Side-chain replacements in a nanobody against a RelE/ParE family toxin

The target was a type II toxin-antitoxin system RelE/ParE family toxin from Enterobacterales.

Target sequence: MAVYTTKLFDKKLKSEIFSDTYLCEIAHEVMNGRFEGDLGGGVIKKRIALNAGKSAGARTIIFFKLGSNLFFADGWKKNQVRKGVKEIQDDELAVYKDIAGDLLQLTVQQIAQLVKVKELREVKCNDCKD

Starting nanobody, numbered sequentially along the chain: QVQLVESGGGLVQPGGSLRLSCAASGFTFSSYAMTWVRQAPGKGPEWIAVITKSGHSARTDSTKGRFTISRDNAKNTLYLQMTSLKPEDTALYYCAKEYLAFGSEDYRGPGTQVTVSS

All structures and outcomes described here were computed predictions, not experimental measurements.

The first round tested T52N in the binder's CDR2, where T52 lay against target V95 and D98 and hydrogen-bonded to D98. The variant was predicted to grip the target far less firmly than the starting design, which remained the baseline. No reliable binding pose emerged. Asparagine can form hydrogen bonds, but may have lacked the shape to fit here.

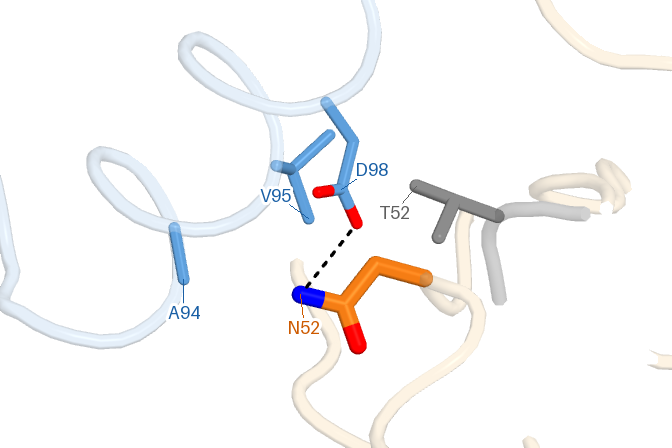
T52N near target A94, V95 and D98, with the old side chain gray, the new one orange and target residues blue. Only one of the repeated predictions is pictured each time, with dashes for its possible hydrogen bonds; the text follows the consensus of the predictions, so the two can differ.

The second round made T52I, exchanging the same threonine's hydroxyl for an ethyl group. The modelled complex was much less stable, and its geometry uncertain. Isoleucine kept the branching, but its side chain could not hydrogen-bond to target D98, a plausible cost.

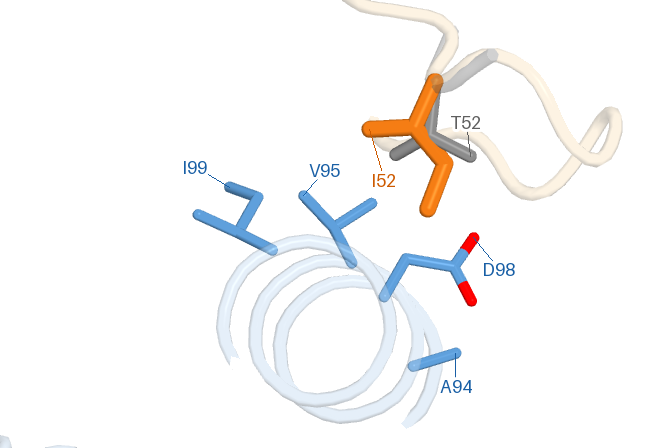
T52I laid onto the baseline pose, near target V95, D98 and I99.

Round three combined S54F/S104I. Binder S54 hydrogen-bonded to target D98, while S104, in CDR3, only grazed target K7 and E119. The predicted effect on binding was strongly unfavorable, and the nanobody could not be placed with confidence. Losing a polar partner for D98 may have mattered, although neither replacement was tested alone.

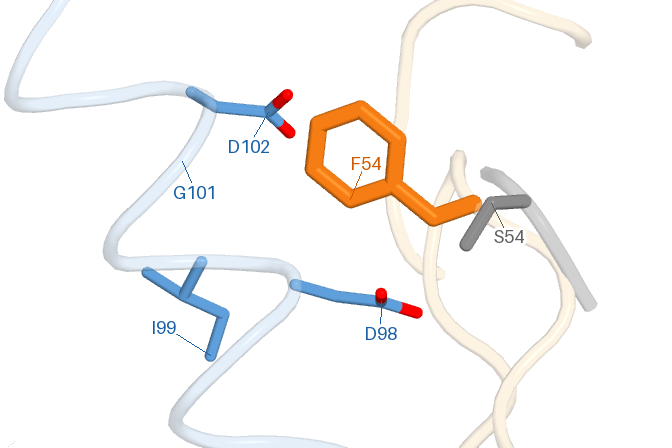
S54F laid onto the baseline pose, near target D98, I99 and D102.

With T52W, round four returned to the threonine resting on target V95 and D98. Against the baseline, this variant was expected to be by far the weaker binder. It had no dependable pose, and the bulky indole probably could not reproduce threonine's close fit against the target helix.

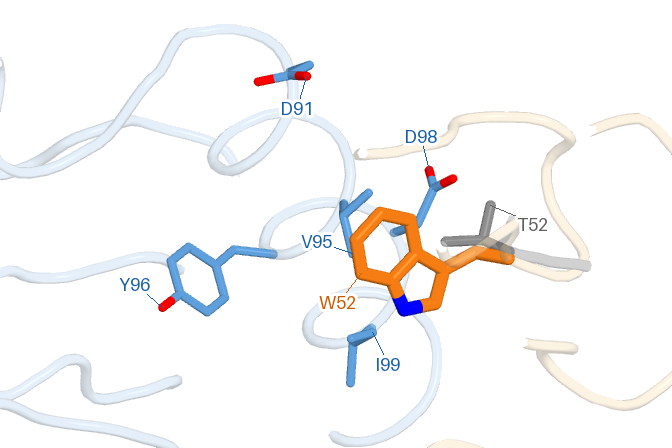
T52W laid onto the baseline pose, near target V95, Y96, D98 and I99.

Round five introduced S54R/G103F, replacing the serine bonded to target D98 and a CDR3 glycine with no steady target contact. The resulting binder was predicted to grip more firmly and became the baseline. R54 lay against target D98 and formed salt bridges with D98 and D102, while F103 met target L8. Charge pairing with the acidic helix and added nonpolar burial could each have contributed.

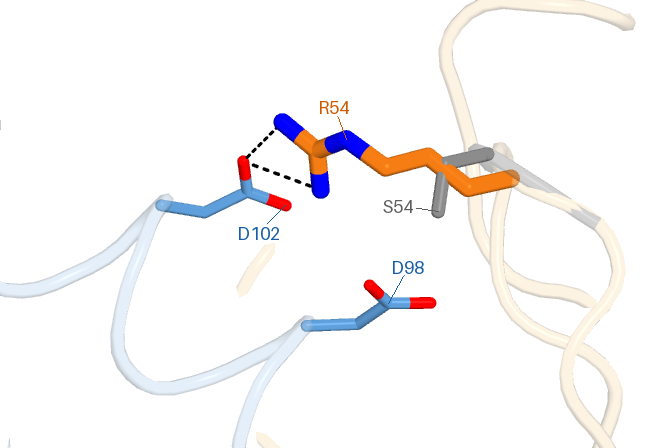
S54R beside target D98 and D102.

Round six applied F102I/S104F to this new baseline, in which F102 contacted target L8, Y96 and I99, and S104 touched and hydrogen-bonded to target E119. The complex was computed to be about as stable as before, and the pair was not retained. I102 sat against target V95 and I99, and F104 against target K7, so the new packing may have roughly offset what was lost.

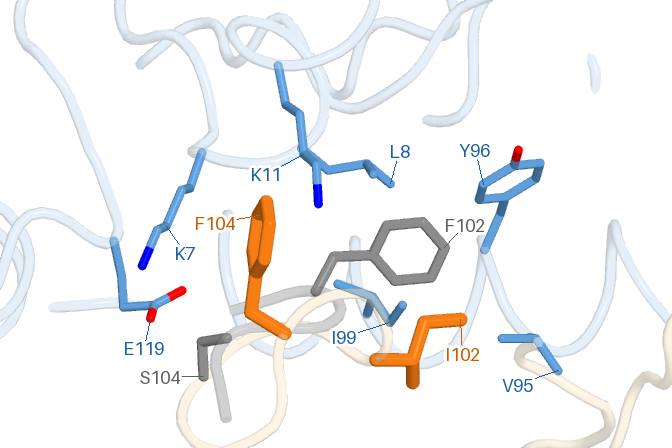
F102I/S104F among target K7, L8, V95, Y96, I99 and E119.

In round seven, T52S/S57T altered the threonine on target V95 and D98 and a serine that merely brushed target D91 and V95. The prediction was strongly unfavorable, with no trustworthy pose. Serine kept the hydroxyl at position 52 but lacked the methyl group, suggesting that packing mattered there too, though S57T could also have been responsible.

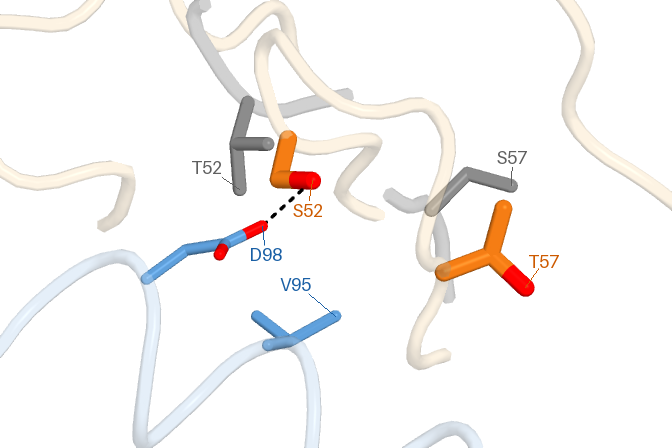
T52S/S57T near target V95 and D98.

Round eight, T52K/S104K, put lysines in place of the residues hydrogen-bonded to target D98 and E119, respectively. This variant was predicted to be a much weaker binder than the baseline, and its placement was unresolved. Nearby acidic residues apparently did not ensure a fit for lysine, which may have been too long for position 52, but the two effects were not separated.

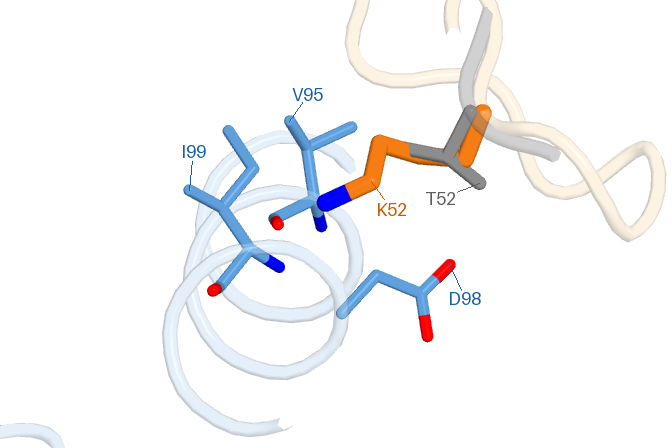
T52K laid onto the baseline pose, near target V95, D98 and I99.

Round nine examined V50I at a CDR2 position in only marginal contact with target V95. The modelled binder held the target about as firmly as the baseline, so valine stayed. I50 did pack against V95, but this small nonpolar addition apparently counted for little.

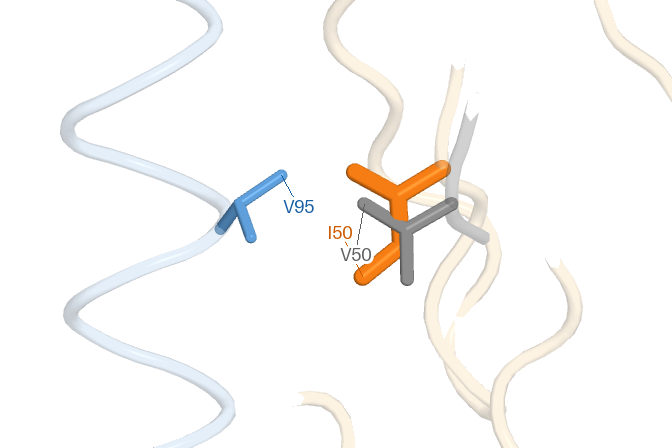
V50I beside target V95.

Round ten paired H56M/Y99Q. Binder H56 covered target A94, V95 and D98 and hydrogen-bonded to D98, while Y99 rested on target L114, V117 and E119. With both replacements, the complex was expected to be far less stable, and no credible pose was obtained. Trading either ring for a flexible chain could have loosened the packing, and methionine could not donate histidine's hydrogen bond.

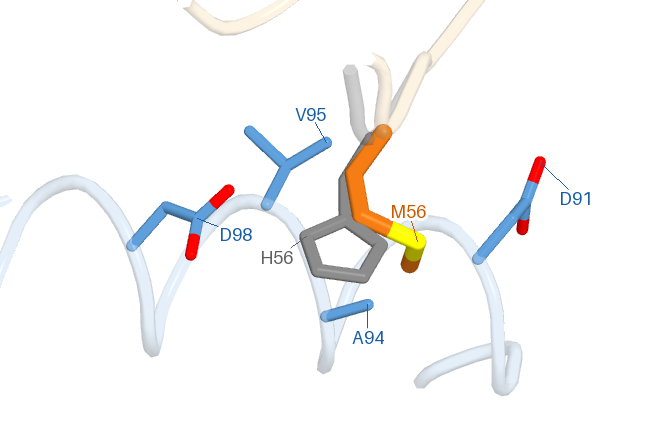
H56M laid onto the baseline pose, near target A94, V95 and D98.

Round eleven made Y99F/A101P in CDR3, changing that same tyrosine and an alanine without persistent target contact. The computed effect was favorable, and both were carried forward. F99 kept its contact with target L114, though not with V117 or E119, and P101 settled against target V95 and I99. Nearby, binder L100 reached target D102, and F103 moved from target L8 to L103 and E119. Proline may have stiffened the loop while covering hydrophobic surface, but its share of the gain was not isolated.

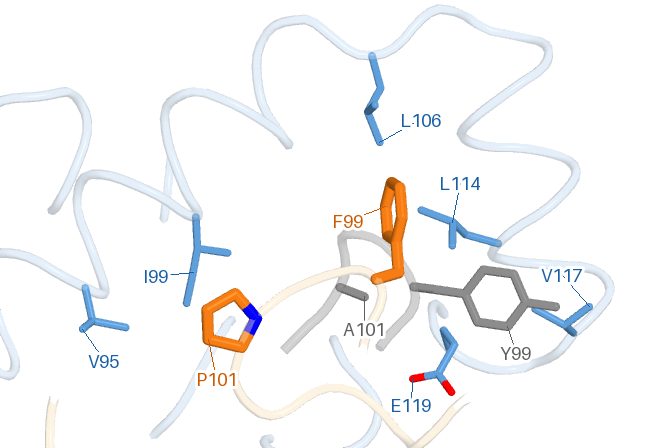
Y99F/A101P among target V95, I99, L114, V117 and E119.

Round twelve tested E98L at a CDR3 glutamate that made no steady contact with the target. The variant was predicted to be the stronger binder and became the baseline. L98 made no such contact either, so the contacts did not explain the gain. An effect on loop conformation, or less negative charge approaching an acidic surface, remained possible.

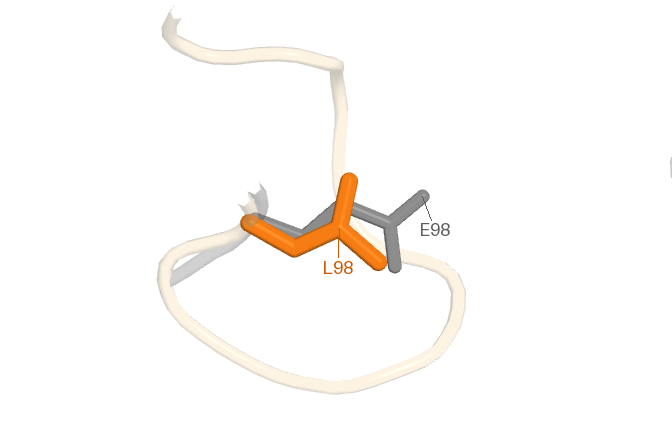
E98L in the binder, with no target residue close enough to be drawn.

In round thirteen, F102L replaced the ring lying against target L8 and I99. This yielded a binder predicted to grip far less firmly than the baseline. L102 only skimmed I99, and binder F99, L100 and P101 lost their contacts with target L114, D102 and V95, respectively. The ring's shape probably helped seat the whole loop. Isoleucine had been tolerated here, but alongside S104F and in an earlier version of CDR3.

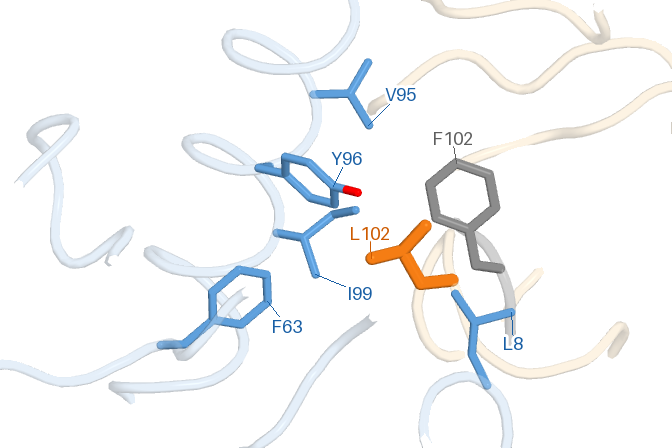
F102L among target L8, F63, V95, Y96 and I99.

Round fourteen combined R54Y/F103Q. Binder R54 formed salt bridges with target D98 and D102, and F103 leaned on target L103 and E119. The modelled complex was less stable, and the baseline stood. Y54 touched both aspartates and hydrogen-bonded to D102, while Q103 contacted target L8 and hydrogen-bonded to its backbone. Binder F102 exchanged target L8 for Y96, L100 lost target D102, and A58 and F99 gained target D91 and E119, respectively. These new contacts presumably did not make up for the lost charge pairing, the lost ring at 103, or both.

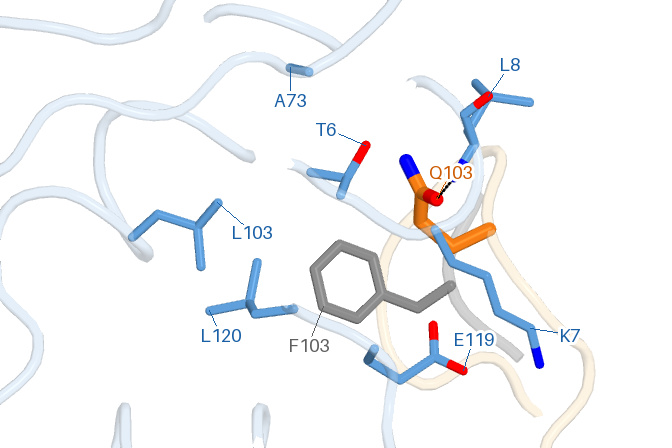
F103Q among target K7, L8, L103 and E119.

Round fifteen introduced H56N/L98G. Binder H56 lay on target A94 and D98 and hydrogen-bonded to D98, whereas L98 had no lasting target contact. The predicted effect was strongly unfavorable. The pose shifted, although N56 still bonded to D98 and touched A94 and V95, and G98 remained out of steady contact. Binder L100 and P101 parted from target D102 and V95, respectively, and S104 lost its hydrogen bond to target E119. Glycine may have loosened CDR3, or the missing histidine ring may have changed how CDR2 sat.

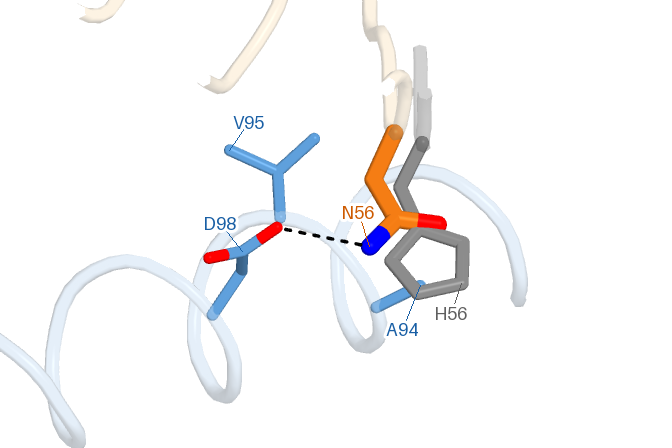
H56N near target A94, V95 and D98.

The best design overall was therefore that of round twelve, carrying S54R/E98L/Y99F/A101P/G103F. It was predicted to bind far better than the starting nanobody, with a confidently modelled interface.

Final sequence: QVQLVESGGGLVQPGGSLRLSCAASGFTFSSYAMTWVRQAPGKGPEWIAVITKRGHSARTDSTKGRFTISRDNAKNTLYLQMTSLKPEDTALYYCAKLFLPFFSEDYRGPGTQVTVSS

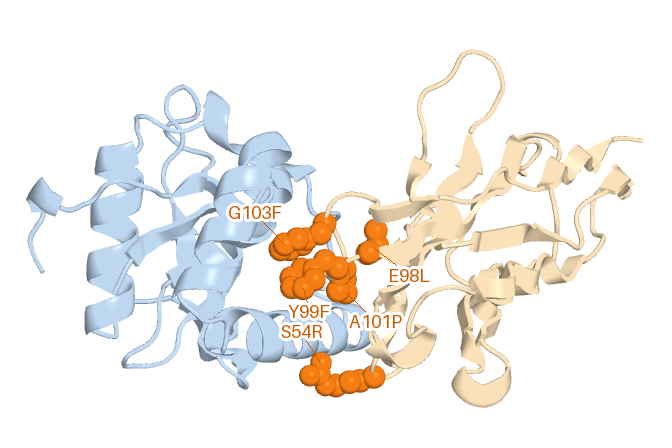
The final complex, with the target pale blue, the binder pale orange and side chains that differ from the start as orange spheres.

Taken together, the predictions favored a polar CDR2 facing target D98 and D102. Threonine at 52 and histidine at 56 each combined packing with a hydrogen bond to D98, while the basic K53 and R54 supplied salt bridges. In CDR3 they favored a hydrophobic run, with F99 on target L114, L100 and F103 on target L103, P101 on target V95 and I99, and F102 on target L8 and I99. Beside it, the small, polar S104 hydrogen-bonded to target K7 and E119. Leucine was preferred to glutamate at binder position 98, despite making no steady contact.

The clearest changes to avoid, according to the predictions, were replacing T52 and putting leucine at 102. Evidence from paired replacements also argued, less directly, against an aromatic residue at 54, loss of H56, glycine at 98, and glutamine at 99 or 103.